# Minibinder design against a CarD-like/TRCF domain protein

The target is a CarD-like/TRCF RNAP-interacting domain-containing protein, possibly represented here by a single domain.

Target sequence: MNQLLGIGSRVRHPDYGVGVVINQQIKGHEISFVNHGVLIILYDEQMDIIEAVAPDTDRVSMRDIELVLSRVLKKWADVSEIVPLGQKWQGGSMILTPGVSGLQNKEWPIETFFHKIVMLRDRLRVLEQRLNASGLTDEEKVSMQQYITRCYGSLTSFNVLFQDKNHHFVGERGKE

Starting 65-residue binder: SKREREIKRLREILHTLANVIYYLKSFLRKSKDPAVRRRAQELYNIAVDAYKEVKEEREEVKRQQ

The two are predicted to dock like this:
């Protein structure tokens, strides 16, 4: 992981020379360069670290973090929102117990599993939009849509995880 | 190039996720409020999982030469 630099860190940029971090933003560092004034340097730019100062994490709220995470997931995976896990599942675990005696259980947080289910939903939504916009014939679109609809139907088994019914998967039967 | 732009896009996403994870670790370390800790843990698990998937996607794009 690239190191996040706190205010007062000293850096050398290949184009702008020596500078001092004067502010920390989620997308990059605000740096005062001796010869180029104040610039925002995105985290994907390479710099030499002369002296690192630990970041002050008290300047960022939980709400700020959640907004940034939501935006990143939207940019990467077209996830439209972080969908609430049902209250009774929060903090819980999913445990896989092998059928073969003597093997160890595998445990995951329910939140992690639930997020993957929500991401699958959003990816299926994108697939539907691409199918509808494709150059395929109407017959081909209907045929492929049937598989997508079956995927939604298979996922209705996980509706018990959702806090709100308006986020539930709806299969072919439920659309009627 | 199209591939170079995609690798750059994925790298930017990884950097942002790493920062999100870093801040969430700080909340998990410092906060004594159970509600804050629970929310931070939930977001942390989501962010770590996304980080792994984006990293795998970036490596796959690099291999498609």
């Amino acid at each position: 992981m690239n190191q996040l630099l706190g205010i007062g860190s000293r850096v050398r940029h290949p184009d702008y020379g020596v500078g001092v971090v004067i502010n920390q933003q989620i997308k990059g560092h605000e740096i005062s360069f001796v010869n180029h004034g104040v610039l925002i340097i995105l985290y994907d730019e390479q710099m030499d670290i002369i002296e690192a100062v630990a970041p002050d994490t008290d300047r960022v709220s939980m709400r700020d973090i959640e907004l940034v995470l939501s935006r990143v997931l939207k940019k990467w995976a077209d996830v439209s929102e972080i969908v609430p896990l049902g209250q009774k599942w929060q903090g819980g675990s999913m445990i896989l117990t092998p059928g073969v005696s003597g093997l160890q259980n595998k445990e995951w947080p329910i939140e992690t599993f639930f997020h993957k289910i929500v991401m699958l939903r959003d990816r299926l939504r994108v697939l539907e939009q691409r199918l509808n916009a494709s150059g395929l014939t109407d017959e081909e679109k209907v045929s492929m849509q049937q598989y997508i609809t079956r995927c939604y139907g298979s996922l209705t088994s996980f509706n018990v995880l959702f806090q709100d019914k308006n986020h539930h998967f709806v299969g072919e039967r439920g659309k009627e | 190039s199209k591939r170079e732009r995609e690798i750059k896009r994925l790298r930017e996403i990884l950097h942002t996720l790493a920062n999100v994870i870093y801040y969430l670790k700080s909340f998990l370390r410092k906060s004594k409020d159970p509600a804050v800790r629970r929310r931070a843990q939930e977001l942390y698990n989501i962010a770590v999982d996304a980080y792994k998937e984006v990293k795998e996607e970036r490596e796959e794009v690099k291999r498609q030469q």

The site centers on the target's helical stretch from Met62 to Trp76, with loops around Leu4, Tyr43 and Thr57 on one side and the helix bearing Glu111 and Lys116 on the other. Two binder helices lie against it.

All structures and binding outcomes here are computed, not measured. Each trial mutates the incumbent, the best binder so far, and is compared with it. Mutated positions are the binder's, and the residues they contact are the target's.

## Trial 1

The first helix receives arginine in place of His15, isoleucine in place of Val20, leucine in place of Tyr23 and lysine in place of Phe27. His15 hydrogen-bonds to the backbone of Tyr43 and Asp44, Val20 skims Val68 and Leu69, Tyr23 lies against Leu4, Val60 and Ile65, and Phe27 covers Met62 and Ile65.

The set is expected to enhance affinity and becomes the incumbent. Arg15 touches only Asp44, Ile20 settles against Val68 and Leu69, and Leu23 keeps the hydrophobic contacts. Lys27 still covers Met62 and Ile65 while hydrogen-bonding to the backbone of Thr57 and Val60. Lysine's greasy stem and polar tip may suit this boundary, but no mutation is isolated.

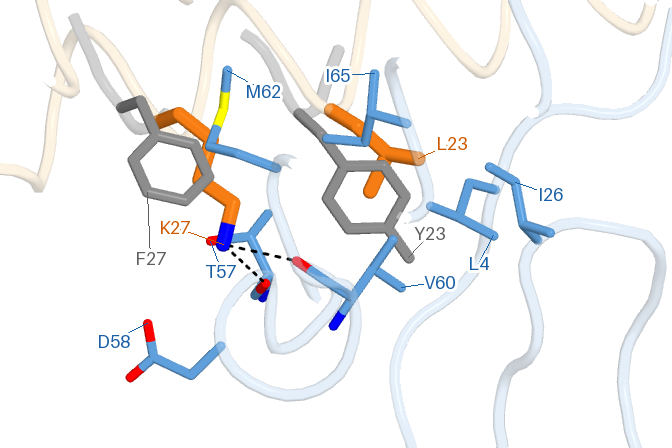
Leucine in place of Tyr23 and lysine in place of Phe27 near target Thr57 and Ile65, with old side chains gray, new ones orange and target residues blue. Each close-up shows one of several predicted models, with close polar atoms joined by dashes; only those that persist from model to model count as bonds in the text.

## Trial 2

This trial puts glutamine in place of Arg15, valine in place of Ile20 and histidine in place of Asn45. Arg15 touches Asp44, Ile20 meets Val68 and Leu69, and Asn45 grazes Pro109 and Thr112.

The mutations are predicted to be tolerated without gain, so the incumbent stays. Gln15 shifts to Asn2 and Tyr43, while Val20 and His45 keep their predecessors' contacts, suggesting some latitude here.

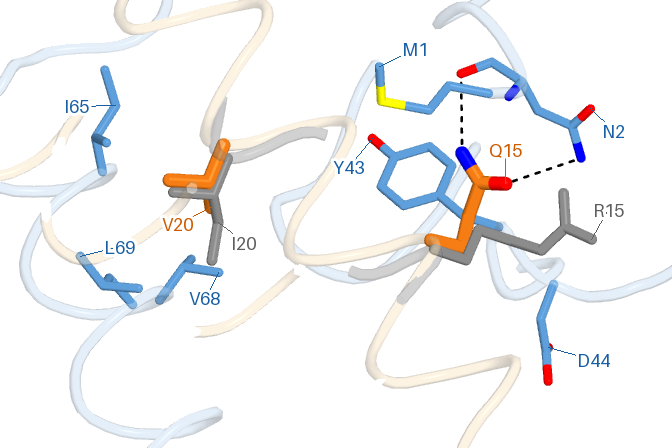
Glutamine in place of Arg15 and valine in place of Ile20, with target Tyr43, Asp44, Val68 and Leu69.

## Trial 3

The second helix takes leucine in place of both Arg39 and Ala47. Arg39 lies along Met62 and forms a salt bridge with Glu66, and Ala47 faces Leu69.

The pair is predicted to be severely damaging and is dropped. No reliable binding mode emerges. Leucine cannot make the salt bridge and may be too bulky at position 47; either could be responsible.

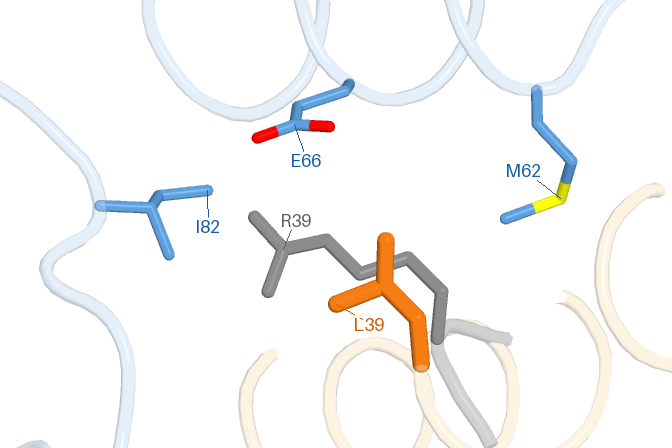
Leucine in place of Arg39 near target Met62 and Glu66, overlaid on the incumbent's pose.

## Trial 4

Next come tryptophan in place of Glu42, which sits beside Glu111, and isoleucine in place of Leu43, which contacts Glu66 and Leu69.

The calculation strongly disfavors this variant, and the incumbent stands. Its placement is too uncertain for contacts to explain why, though a large indole or a β-branched side chain may fit poorly.

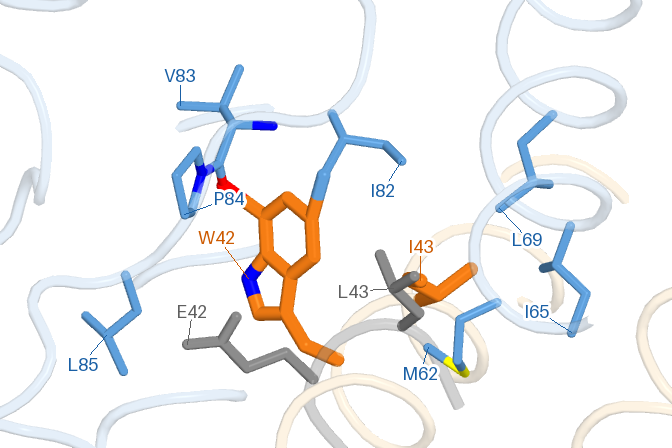
Tryptophan in place of Glu42 and isoleucine in place of Leu43, with target Leu69, Ile82 and Leu85.

## Trial 5

The mutations are phenylalanine in place of Arg39, arginine in place of Tyr51 and valine in place of Glu53. Arg39 pairs with Glu66, Tyr51 brushes Met1, and Glu53 rests on Trp76 while pairing with Lys116.

Affinity is expected to fall sharply, and nothing is kept. The binder has no dependable docked position, plausibly because both salt bridges are removed.

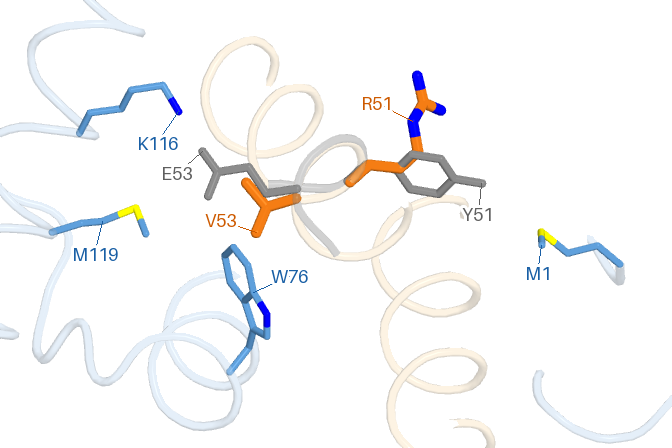
Arginine in place of Tyr51 and valine in place of Glu53 near target Met1, Trp76 and Lys116, overlaid on the incumbent's pose.

## Trial 6

Here the binder has glutamate in place of Thr16, which touches Val72, and arginine in place of Tyr22, which lies against Leu4 and Pro55.

Predicted affinity is about unchanged, and the incumbent remains. Glu16 keeps Val72 and adds a salt bridge to Lys75, but Arg22 finds no stable partner. Gain and loss may cancel.

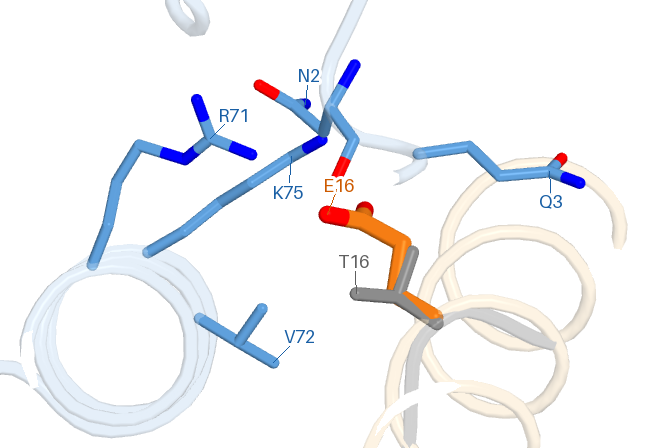
Glutamate in place of Thr16 near target Val72 and Lys75, with the old binder overlaid on the new pose.

## Trial 7

Glutamate in place of Thr16, beside Val72, now accompanies leucine in place of Tyr22, beside Leu4 and Pro55.

This combination is predicted to be advantageous and is carried forward. Glu16 again pairs with Lys75, and Leu22 nestles against Leu4 and Tyr43. Only position 22 differs from trial 6, so leucine outperforms arginine there, probably because the patch is hydrophobic.

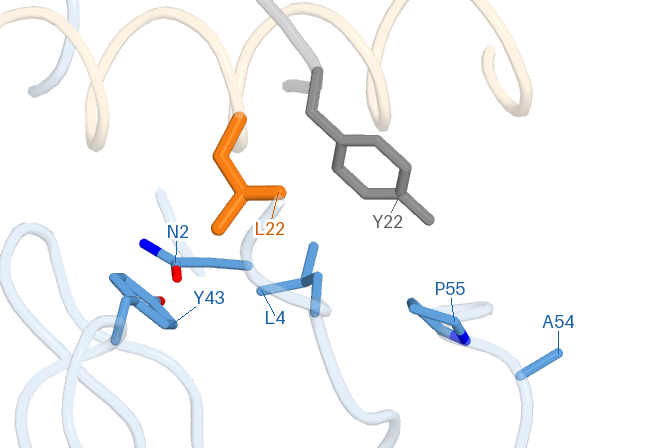
Leucine in place of Tyr22, with target Leu4, Tyr43 and Pro55.

## Trial 8

This variant carries tyrosine in place of Arg39, the partner of Met62 and Glu66, and leucine in place of Asn45, which hardly reaches Pro109 and Thr112.

It is expected to reduce affinity and is set aside. Leu45 meets Pro109, and Tyr39 keeps Met62 but offers Glu66 only a neutral hydrogen bond. The lost charge pairing is a plausible cause.

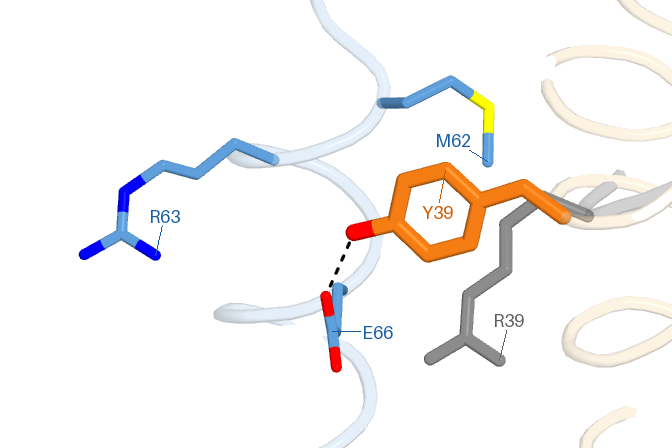
Tyrosine in place of Arg39, with target Met62 and Glu66.

## Trial 9

The binder gets histidine in place of Ser26, phenylalanine in place of Glu42 and leucine in place of Asn45. Ser26 only skims Leu4 and Pro55, Glu42 sits near the like-charged Glu111, and Asn45 grazes Pro109 and Thr112.

The calculation favors the trio, which becomes the incumbent. His26 leans on Leu4 and Pro55 and hydrogen-bonds to the Asp56 backbone. Phe42 fits among Ile82, Leu85, Glu111 and Phe114, and Leu45 covers Pro109 and Glu111. Relieving repulsion and burying hydrophobic surface probably both help, though the shares are unknown.

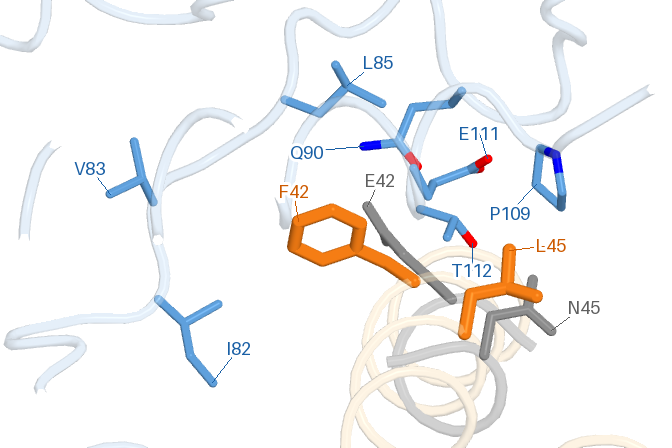
Phenylalanine in place of Glu42 and leucine in place of Asn45, with target Ile82, Leu85, Pro109 and Glu111.

## Trial 10

The second helix takes methionine in place of Phe42, alanine in place of Leu43, serine in place of Asp49 and leucine in place of Glu53. Phe42 and Leu43 contact the surface spanning Leu69, Ile82 and Phe114, while both acids pair with Lys116.

The set is predicted to be heavily damaging and is discarded. No trustworthy complex is obtained, perhaps because packing and charge pairing are stripped away together.

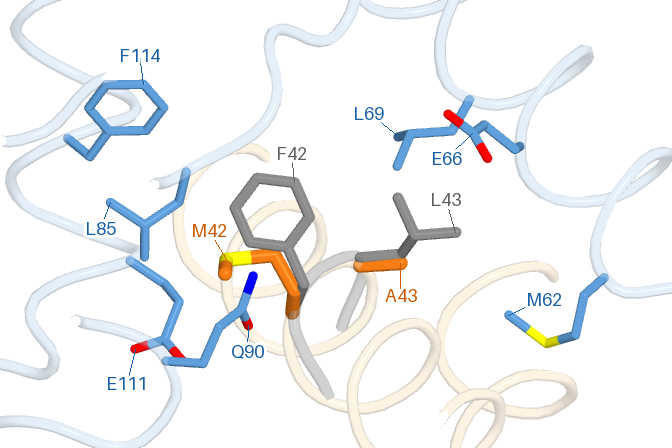
Methionine in place of Phe42 and alanine in place of Leu43 near target Leu69, Leu85 and Phe114, overlaid on the incumbent's pose.

## Trial 11

Tyrosine in place of Arg39, which pairs with Glu66, is combined with glutamine in place of Phe42, which lies among Ile82, Leu85 and Phe114.

A large drop in affinity is expected, so the incumbent holds. Tyr39 again hydrogen-bonds to Glu66, and Gln42 merely brushes Ile82 and Val83. The drop exceeds that of trial 8, suggesting that losing the phenyl ring adds to the cost.

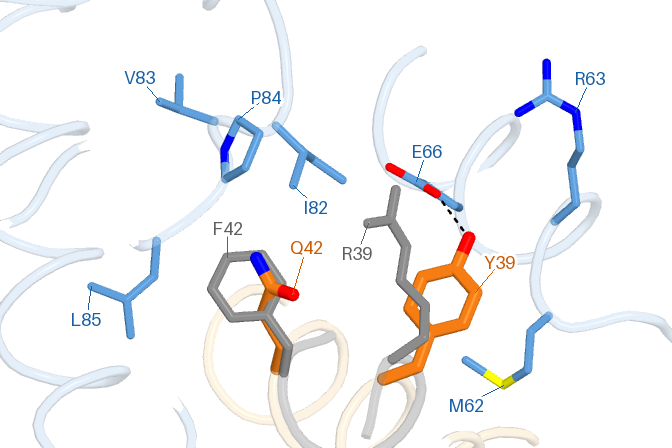
Tyrosine in place of Arg39 and glutamine in place of Phe42, with target Glu66, Ile82 and Leu85.

## Trial 12

This trial introduces threonine in place of Ala50, which scarcely reaches Leu73 and Trp76, and glutamate in place of Lys52, which has no lasting target contact.

The pair is expected to enhance affinity and is adopted. Thr50 fills in against Leu73 and Trp76 and hydrogen-bonds to His115, a good match for its methyl and hydroxyl groups. Glu52 makes no steady contact, so Thr50 is the likelier contributor, though a charge effect is possible.

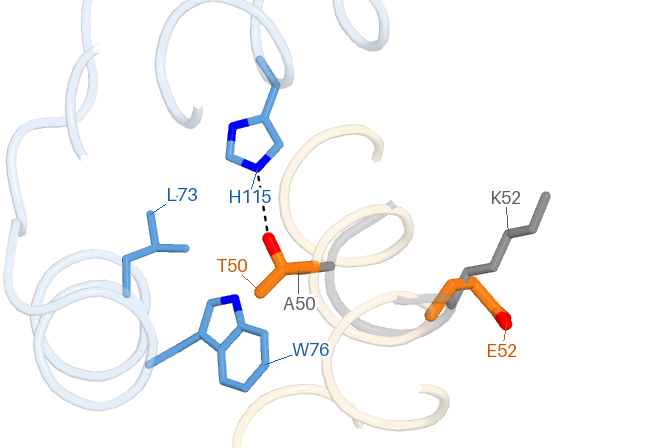
Threonine in place of Ala50 and glutamate in place of Lys52, with target Leu73, Trp76 and His115.

## Trial 13

The mutations are glutamine in place of Arg15, glycine in place of Ala18, arginine in place of His26 and alanine in place of Thr50. In the incumbent, Arg15 pairs with Asp44, Ala18 lacks a steady partner, His26 contacts Leu4 and Pro55 through Thr57, and Thr50 meets Leu73, Trp76 and His115.

The calculation disfavors the set, which is not kept. Gln15 and Gly18 make no stable contact, Arg26 holds only the Thr57 backbone, and Ala50 just grazes Leu73. These losses probably accumulate.

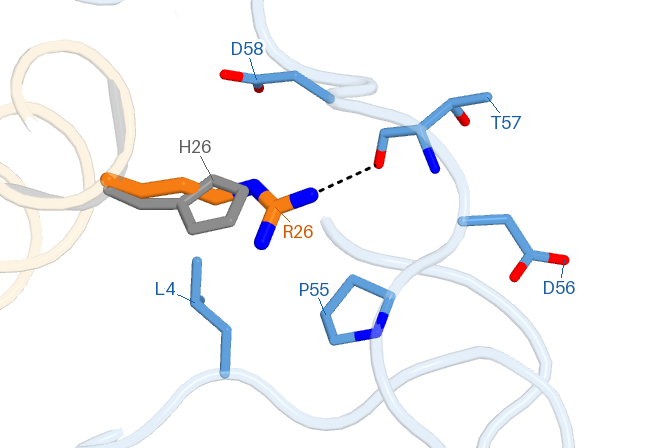
Arginine in place of His26, with target Leu4, Pro55, Asp56 and Thr57.

## Trial 14

Glutamine in place of Arg15, the partner of Asp44, and arginine in place of His26, which sits by Leu4 and Pro55, are now tried without the other mutations.

They are predicted to be damaging, leaving the incumbent unchanged. Gln15 trades the salt bridge for a bond to the Asp44 backbone, and Arg26 engages only Thr57. Since Gln15 is tolerated in the combination of trial 2, losing the histidine's packing is the likelier cause.

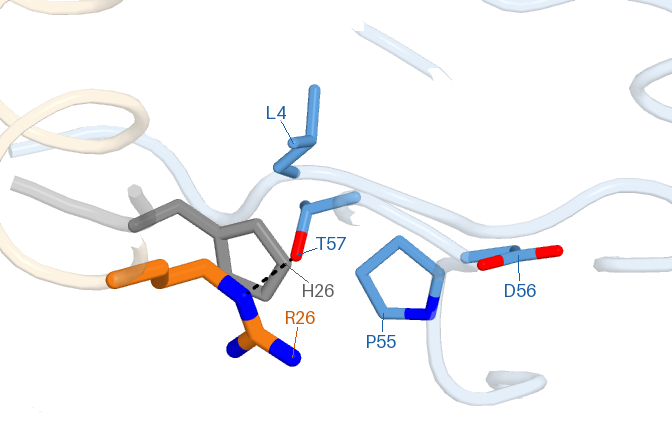
Arginine in place of His26, beside target Pro55, Asp56 and Thr57.

## Trial 15

The binder receives valine in place of Leu22, tyrosine in place of Lys27, glutamate in place of Lys30 and glycine in place of Ala35. Leu22 touches Tyr43, Lys27 bonds to the backbone of Thr57 and Val60, Lys30 touches Thr57, and Ala35 has no steady contact.

The variant is expected to reduce affinity and is dropped. Its contacts largely persist and do not explain the result. Glycine may loosen the helix, or Glu30 may be repelled by the target's Asp58.

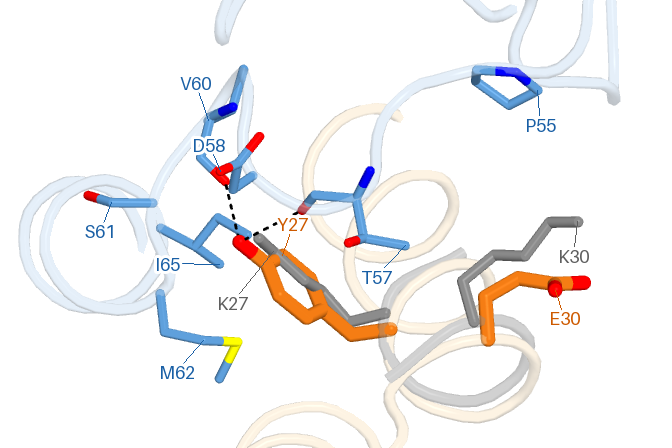
Tyrosine in place of Lys27 and glutamate in place of Lys30, with target Thr57, Asp58 and Val60.

## Trial 16

The second helix takes proline in place of Leu45, which covers Pro109 and Glu111, and glycine in place of Asp49, which touches Thr112 and His115 and pairs with Lys116.

The pair is disfavored by the calculation and is not adopted. Pro45 keeps its neighbors, but Gly49 loses the salt bridge and only skims Thr112. Both residues also tend to destabilize helices, which may contribute.

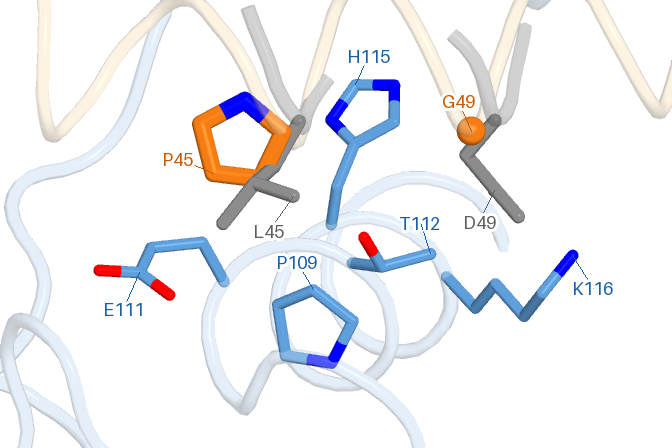
Proline in place of Leu45 and glycine in place of Asp49, with target Pro109, Thr112 and Lys116.

## The resulting design

The best design is that of trial 12, which also carries the mutations of trials 1, 7 and 9. Its interface is modelled with confidence, and its predicted binding is far better than that of the starting binder.

Final sequence: SKREREIKRLREILRELANIILLLKHKLRKSKDPAVRRRAQFLYLIAVDTYEEVKEEREEVKRQQ

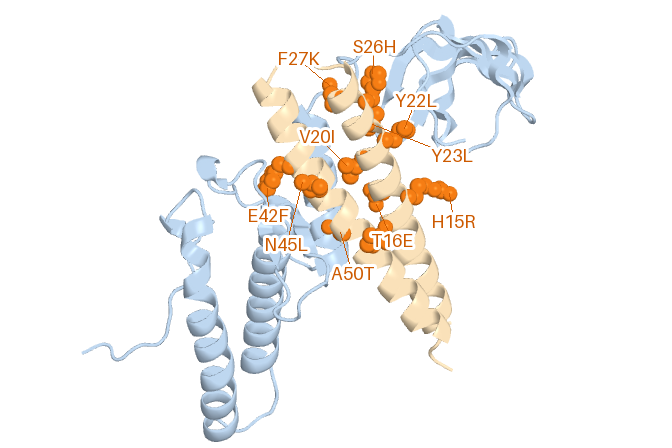
The final complex, with the target pale blue, the binder pale orange and side chains that differ from the start as orange spheres.

## What the target wants from a binder

The predictions favor a hydrophobic center with matched charges around it, although most evidence comes from combined mutations. Aliphatic side chains at binder positions 20, 23, 24, 43 and 46 cover the target's Met62 to Leu73 stretch. Beside them, the favored designs have leucine at 22 against Tyr43, phenylalanine at 42 among Ile82, Leu85 and Phe114, and leucine at 45 over Pro109.

Where greasy and polar surfaces meet, the calculation favors residues that both pack and hydrogen-bond: the binder's His26 and Lys27 at the Pro55 to Val60 loop, and its Thr50 between Trp76 and His115. Binder Arg15 and Arg39 pair with target Asp44 and Glu66, while binder Glu16, Asp49 and Glu53 pair with target Lys75, Lys116 and Arg123.

Every variant that removes the charge at binder position 39, 49 or 53 is predicted to bind less well. The predictions also argue against arginine at 22 or 26, glutamine at 42, combinations that replace Leu43 or enlarge Ala47, and glycine or proline within the helices.